The target, MazG nucleotide pyrophosphohydrolase from Cellulosilyticum: MGLVELYQSYSEINRDYMTFIEETVSIDFKNNQPEEILQLLTQAKKGFEELIAASNEIELREADETNFKDLKYLLVDALFLAIDLLDFYKAGEEGRFKMRVLNHLNKKRRAEMFNEANQMGCPIKQM

The starting design, a 63-residue minibinder: NPPDLSTPEGRKEFKRQMLEQDLRNTIRSLEFRLREGGASPERIRTAREKIALIREALARAAR

Here is the predicted structure of the unmutated complex.
């Protein structure tokens, strides 16, 4: 698996994952069974873990190193979010779940605003 | 000296400084949560990896 394929796999998993958690929070958990939430978060977590493991086996050219580190950040950030959301949900802390999602989305919006100014596609490149 | 917000160059530098501050705040928040205790080994490991990646990005920007 190459760097482009790894990014494409991340993008596919993250899109479904983010769509699910945004919808769940927007309707205040009203349309989801607990098993559905746990299953989707666990599946996303496993997906990110597998991609992180695959990332450790990629042969990198020097020219790819910055893009690879940016992708590694995205994978680790997504995994950390999934761990937090699973922990909060299992503990019955839906308020913390909601705030964690909202804070994540706000950080993503700020990073996207700054990307144009620096002509970079990843938040971590904008330094 | 603060960036000159009346110029495109100054506005770009301001946005860069804001992103840098957001990243430093993220590290501070993660370190605080790790010091509180009670986090699973998985959560600690993942938070530490996230901190390391942010620190590397900040170091590259400072060069």
């Amino acid at each position: 698996m190459g760097l482009v394929e790894l990014y494409q796999s991340y993008s596919e998993i993250n899109r479904d994952y983010m769509t699910f958690i945004e919808e769940t929070v927007s309707i205040d958990f009203k349309n989801n069974q607990p098993e559905e939430i746990l299953q989707l978060l666990t599946q996303a977590k496993k997906g990110f873990e597998e991609l992180i493991a695959a990332s450790n086996e990629i042969e990198l050219r020097e020219a790819d190193e910055t893009n690879f580190k940016d992708l590694k950040y995205l994978l680790v950030d997504a995994l950390f979010l999934a761990i937090d959301l699973l922990d909060f949900y299992k503990a019955g802390e839906e308020g913390r779940f909601k705030m964690r999602v909202l804070n994540h989305l706000n950080k993503k919006r700020r990073a996207e605003m700054f990307n144009e100014a620096n002509q970079m596609g990843c938040p971590i490149k904008q330094m | 000296n603060p960036p000159d917000l009346s110029t495109p160059e100054g506005r770009k530098e301001f946005k860069r400084q804001m992103l840098e501050q957001d990243l430093r705040n993220t590290i501070r928040s993660l370190e605080f949560r790790l010091r509180e205790g009670g986090a699973s080994p998985e959560r600690i490991r993942t938070a530490r990896e996230k901190i390391a990646l942010i620190r590397e990005a900040l170091a590259r920007a400072a060069r």

The site lay on target helices. The binder's second helix ran along a largely hydrophobic strip (Tyr73, Val76, Leu79, Phe80, Ile83) bordered by charged residues, while its first helix reached the target's Arg110 and Phe114. All structures and effects on binding described here were computed, and none was measured. Each step was compared with the best design so far, called the reference, and replaced residues always belong to the binder.

The first step put lysine in place of Leu19 and threonine in place of Glu56, and came out far behind in the prediction. No reliable bound arrangement emerged, so only the old contacts offered clues. Leu19 had rested on target Phe114 and Glu56 had formed a salt bridge with target Lys69; either loss could have mattered.

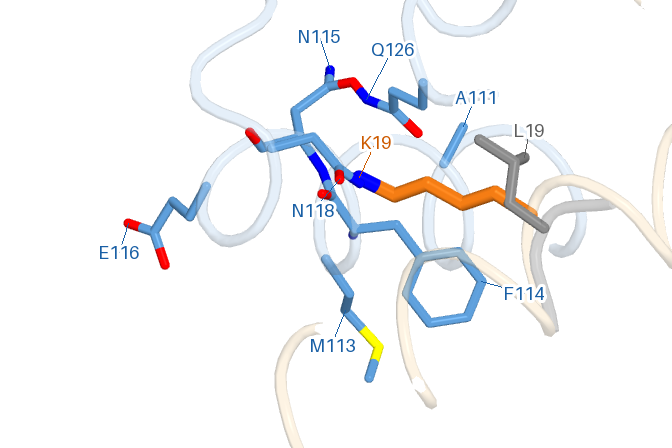
Lysine in place of Leu19, overlaid on the reference pose near target Phe114, with the old side chain gray, the new one orange and target residues blue. The close-ups each come from a single predicted structure, whose polar contacts are dashed; the text goes by what most predictions agree on, which may be fewer bonds.

With valine in place of both Leu53 and Ala57, the design ranked far lower and had no dependable pose. Leu53 had nestled against target Lys72, Tyr73 and Val76, and Ala57 against target Ile124. Valine branches close to the backbone, which may have cost both reach and helix stability.

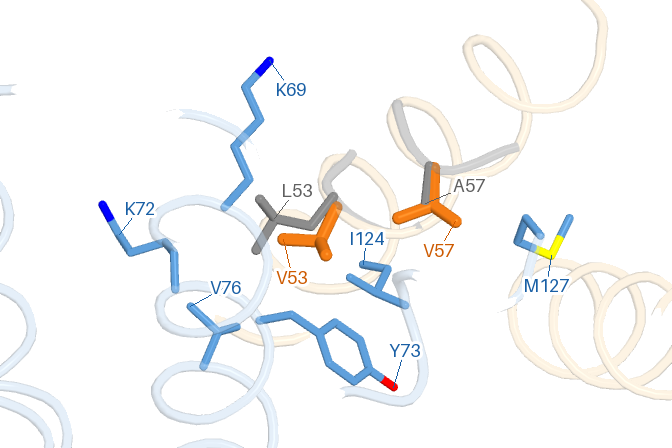
Valine in place of Leu53 and Ala57, overlaid near target Tyr73, Val76 and Ile124.

Proline in place of Arg33, with alanine in place of Leu58, also fell far behind. Arg33 had only grazed target Asp84 and Leu58 had no lasting contact. The uncertain docking might instead have reflected the fold, since proline interrupts a helix's hydrogen bonds.

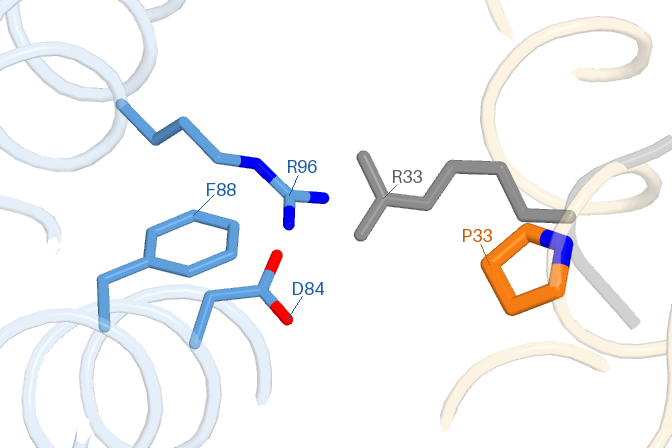
Proline in place of Arg33, overlaid near target Asp84, Phe88 and Arg96.

Next came glutamine in place of Asp22 and isoleucine in place of Leu53, which ranked much lower. Neutral glutamine could not keep the salt bridge to target Arg110, and isoleucine presented a different shape to target Tyr73 and Val76. Without a trustworthy pose, the cause stayed open.

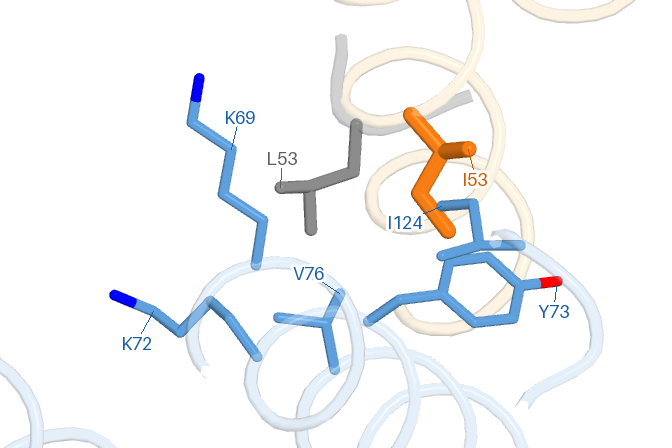
Isoleucine in place of Leu53, overlaid near target Lys72, Tyr73 and Val76.

Methionine in place of Leu19, arginine in place of Leu30 and phenylalanine in place of Leu58 left the design far behind, its placement unresolved. Leu19 and Leu30 had touched target Phe114 and Phe80 respectively, and a charge may have suited the latter ring poorly.

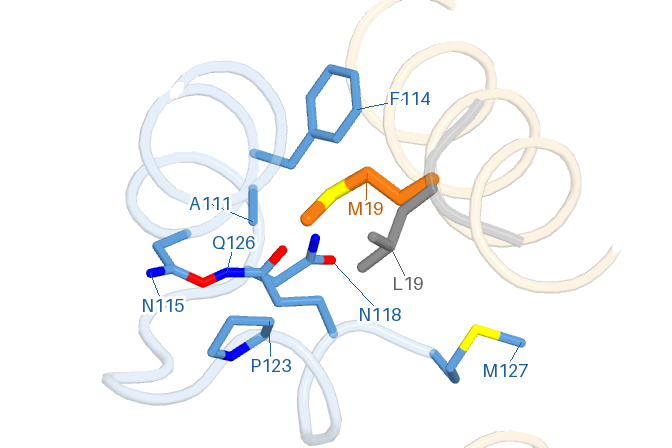
Methionine in place of Leu19, overlaid near target Ala111, Phe114 and Met127.

A step with phenylalanine in place of Glu42 and aspartate in place of Ile54 ranked far lower, with no convincing complex. Phenylalanine could not reproduce the salt bridge to target Lys45, and aspartate put a charge where isoleucine had lain against target Tyr73.

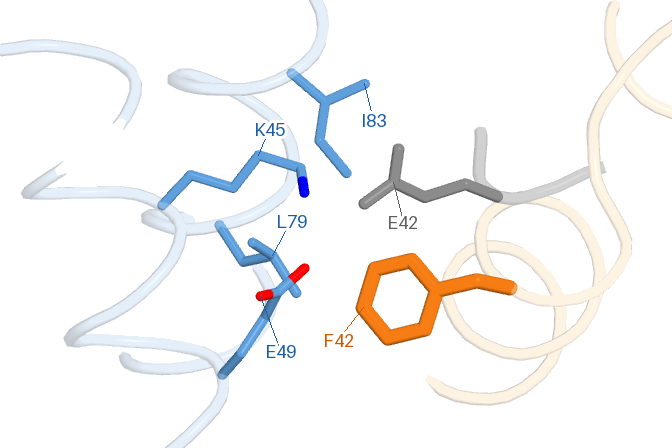
Phenylalanine in place of Glu42, near target Lys45, Glu49 and Ile83.

The prediction put lysine in place of Glu49, with alanine in place of Lys50, far behind and could not settle on a pose. The binder's Glu49 had leaned on target Val76. Lys50 had lain along target Tyr73 while pairing with target Asp77, a double role alanine could not fill.

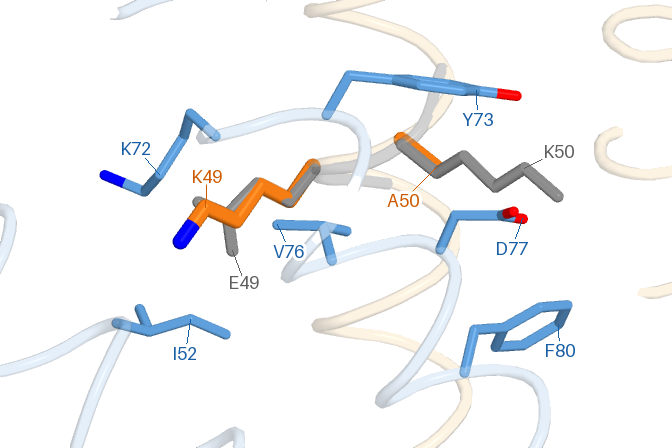
Lysine in place of Glu49 and alanine in place of Lys50, overlaid near target Tyr73, Val76 and Asp77.

Glutamine in place of Glu42 and tyrosine in place of Leu53 came out ahead in the prediction, and both entered the reference. Glu42 had paired with target Lys45 but sat close to target Glu49, a like charge. Gln42 hydrogen-bonded to both and still touched target Ile83, plausibly relieving that repulsion. Tyr53 kept leucine's partners.

The pose also shifted. Binder Arg11 gained target Phe114, Ala117 and Asn118, while Leu19 left target Phe114, Leu30 left target Phe80, and Asp22 gave up its bridge to target Arg110. Neither replacement could be credited alone.

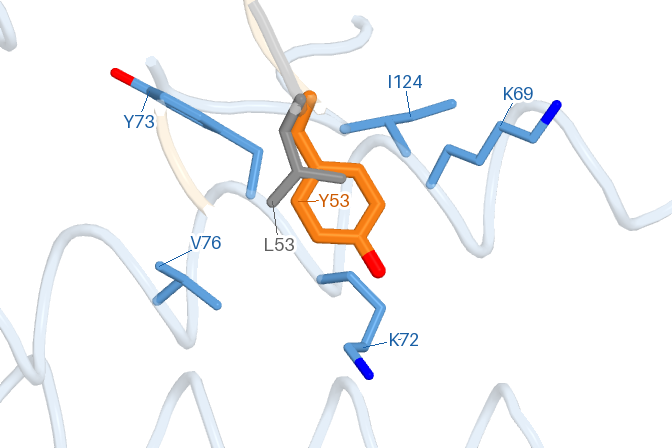
Tyrosine in place of Leu53, near target Lys72, Tyr73 and Val76.

Tryptophan in place of Phe14, with glutamate in place of both Lys15 and Lys50, ranked far lower and gave no reliable pose. Phe14 and Lys15 had both touched target Phe114. Glu50 would have faced target Asp77 with the same charge, a possible source of repulsion.

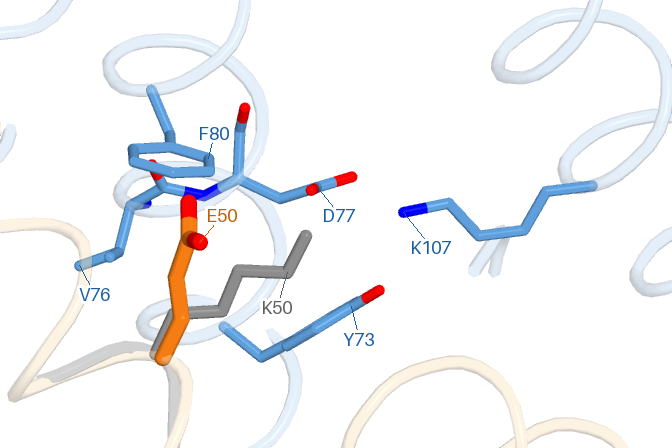
Glutamate in place of Lys50, overlaid near target Tyr73, Asp77 and Lys107.

With glutamate in place of Ala47 and leucine in place of Arg60, the design dropped far behind and docked uncertainly. Ala47 had sat against target Phe80, perhaps leaving little room for a larger, charged group. Leucine could not maintain Arg60's salt bridge to target Asp70.

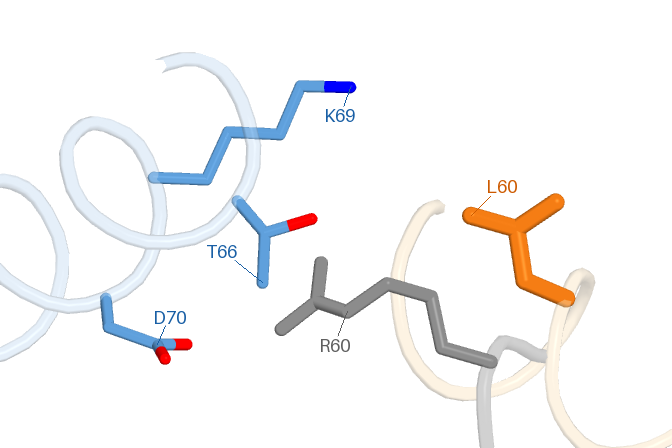
Leucine in place of Arg60, overlaid near target Thr66, Lys69 and Asp70.

Tyrosine in place of Arg11 and serine in place of Asp22 ranked much lower, without a credible arrangement. Arg11 had hydrogen-bonded to target Asn118, and Asp22 had by then paired with target Lys107 and hydrogen-bonded to target Tyr73. Serine probably lacked the charge and reach to do both.

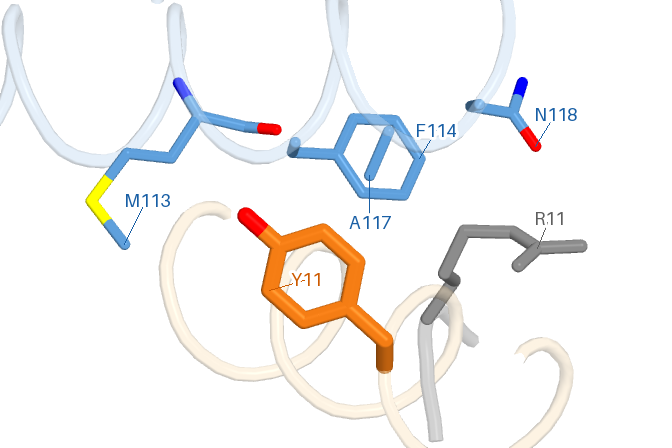
Tyrosine in place of Arg11, overlaid near target Phe114, Ala117 and Asn118.

Aspartate in place of Arg43, methionine in place of Lys50 and glutamine in place of Tyr53 finished far behind, with the pose undetermined. Together they removed the positive partners of target Asp84 and Asp77 and set a polar group beside target Val76, any of which might have hurt.

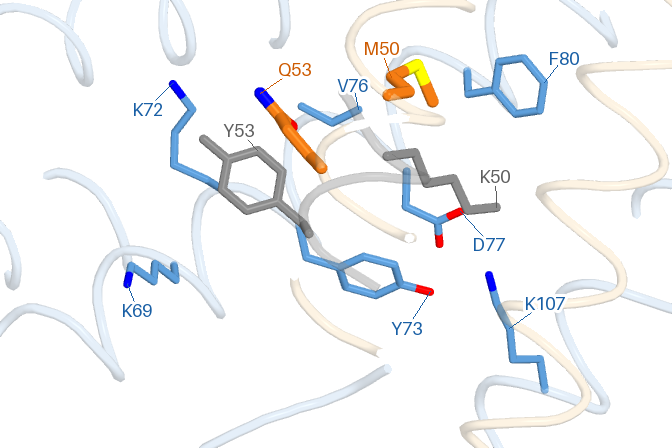
Methionine in place of Lys50 and glutamine in place of Tyr53, overlaid near target Tyr73, Val76 and Asp77.

A combination of glutamate in place of Leu19, methionine in place of Phe32 and arginine in place of Lys50 ranked far lower, again without a firm pose. Leu19 no longer held a target contact, Phe32 merely brushed target Arg96, and arginine kept the charge facing target Asp77. The contacts offered no clear explanation.

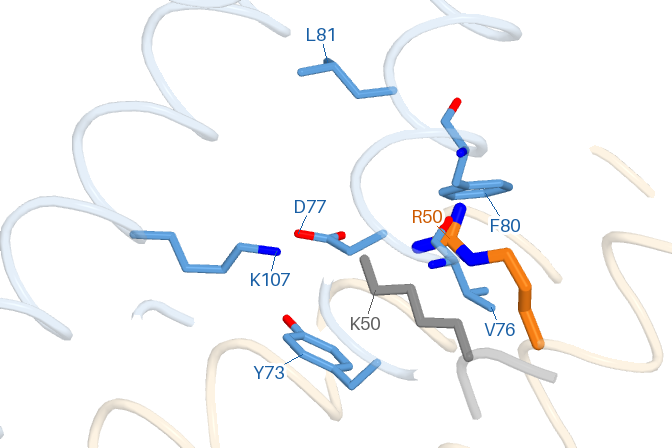
Arginine in place of Lys50, overlaid near target Tyr73, Asp77 and Lys107.

Arginine in place of Phe32 and tryptophan in place of Tyr53 came out far behind, with no dependable docking. Arginine brought a like charge toward target Arg96, and tryptophan may have been too bulky beside target Lys72, Tyr73 and Val76.

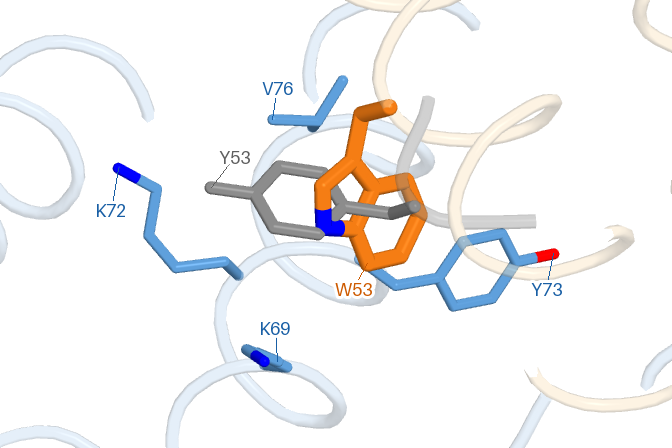
Tryptophan in place of Tyr53, overlaid near target Lys72, Tyr73 and Val76.

Asparagine in place of Arg11 and isoleucine in place of Lys15 ranked lower, though the complex held together in the prediction. Both residues still touched target Phe114, and Asn11 kept the hydrogen bond to target Asn118. It no longer packed against target Ala117 or Asn118, suggesting that arginine's length had been useful.

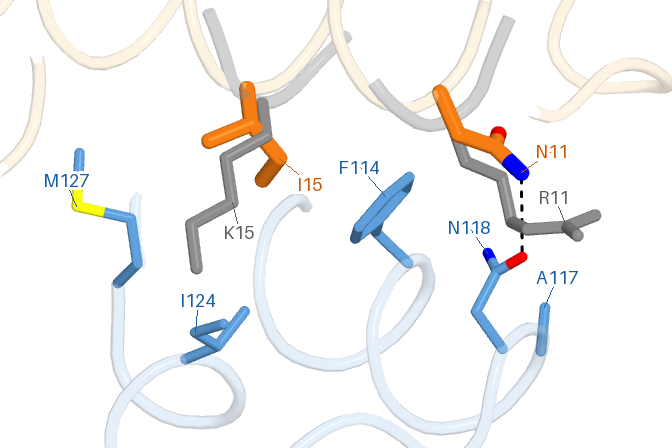
Asparagine in place of Arg11 and isoleucine in place of Lys15, near target Phe114, Ala117 and Asn118.

Arginine in place of Glu20, glutamate in place of Gln42 and valine in place of Tyr53 fell far behind, yielding no reliable complex. Glu20 had made no regular contact. The other replacements restored a negative charge near target Glu49 and shortened the side chain facing target Tyr73, both plausible costs.

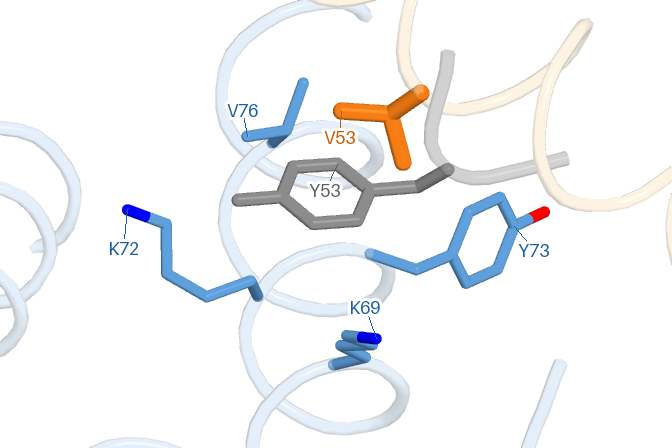
Valine in place of Tyr53, overlaid near target Lys72, Tyr73 and Val76.

Tryptophan in place of Phe32 and tyrosine in place of Arg43 ranked higher, and this pair was carried forward. Tyr43 gave up the salt bridge to target Asp84 but stayed against target Phe80 and Ile83, where a ring may have packed better. Trp32 made no lasting target contact, while binder Glu36 gained a salt bridge to target Arg96. Which replacement helped was unresolved.

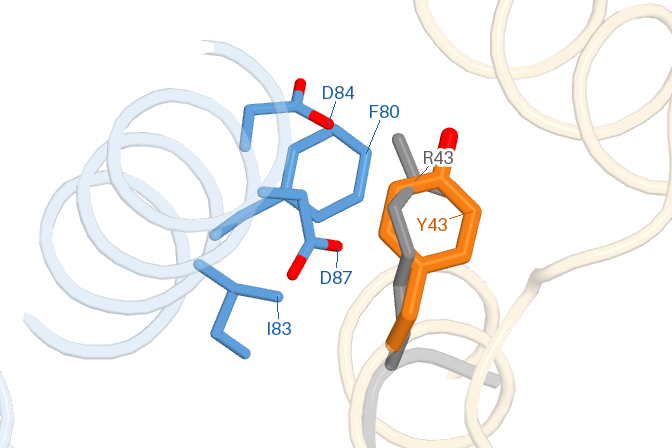
Tyrosine in place of Arg43, near target Phe80, Ile83 and Asp84.

Threonine in place of Ser6, aspartate in place of Gln42 and valine in place of Ile54 ranked far lower, with placement uncertain. Ser6 lay in a loop without a steady target partner. Aspartate returned a negative charge near target Glu49, and valine may have covered target Tyr73 less well.

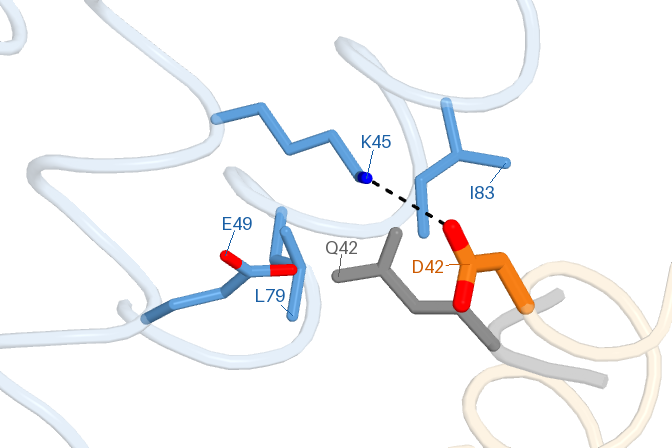
Aspartate in place of Gln42, near target Lys45, Glu49 and Ile83.

Histidine in place of Lys15, aspartate in place of Gln21 and leucine in place of Tyr53 came out ahead in the prediction and became the reference. Gln21 had lacked a partner, whereas Asp21 formed a salt bridge with target Arg110, a plausible source of the gain. His15 stayed on target Phe114, where binder Met18 joined it, and Leu53 kept tyrosine's partners. Binder Glu56 stopped packing against target Lys69, and Arg60 no longer sat near that like charge.

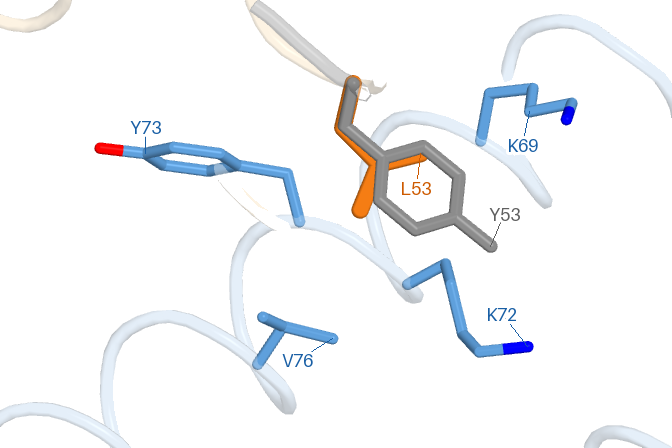
Leucine in place of Tyr53, near target Lys72, Tyr73 and Val76.

That design was the best overall, ranking far higher than the start with a confidently predicted interface. It carried His15, Asp21, Trp32, Gln42 and Tyr43, with position 53 back at leucine.

The final sequence: NPPDLSTPEGRKEFHRQMLEDDLRNTIRSLEWRLREGGASPQYIRTAREKIALIREALARAAR

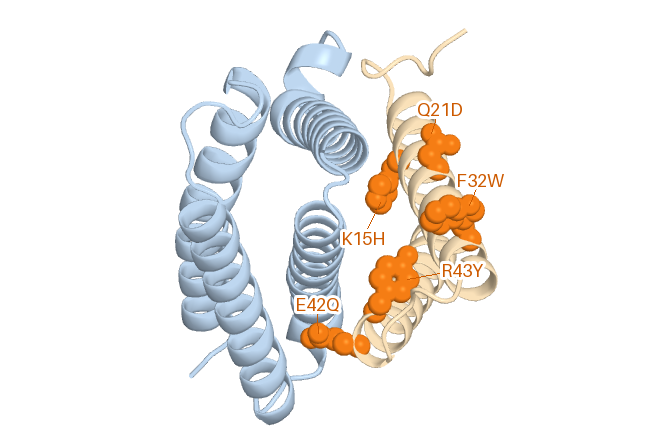
The final complex, with the target pale blue, the binder pale orange and side chains differing from the start as orange spheres.

The predictions favored a second helix that covered the target's hydrophobic strip: Tyr43, Thr46 and a small Ala47 around Phe80, leucine or tyrosine at 53 against Tyr73 and Val76, and Ile54 against Tyr73. At the borders they favored neutral Gln42 between target Lys45 and Glu49, with Lys50, Glu56 and Arg60 opposite target Asp77, Lys69 and Asp70. On the first helix, they favored Phe14, His15 and Met18 around target Phe114, a long Arg11 reaching target Asn118, and aspartates at 21 and 22 facing target Arg110 and Lys107.

The predictions disfavored designs that replaced Lys50, put acids at 42, 47 or 54, introduced proline at 33, or used valine, isoleucine, glutamine or tryptophan at 53. Because every step combined replacements, each of these preferences remained an inference.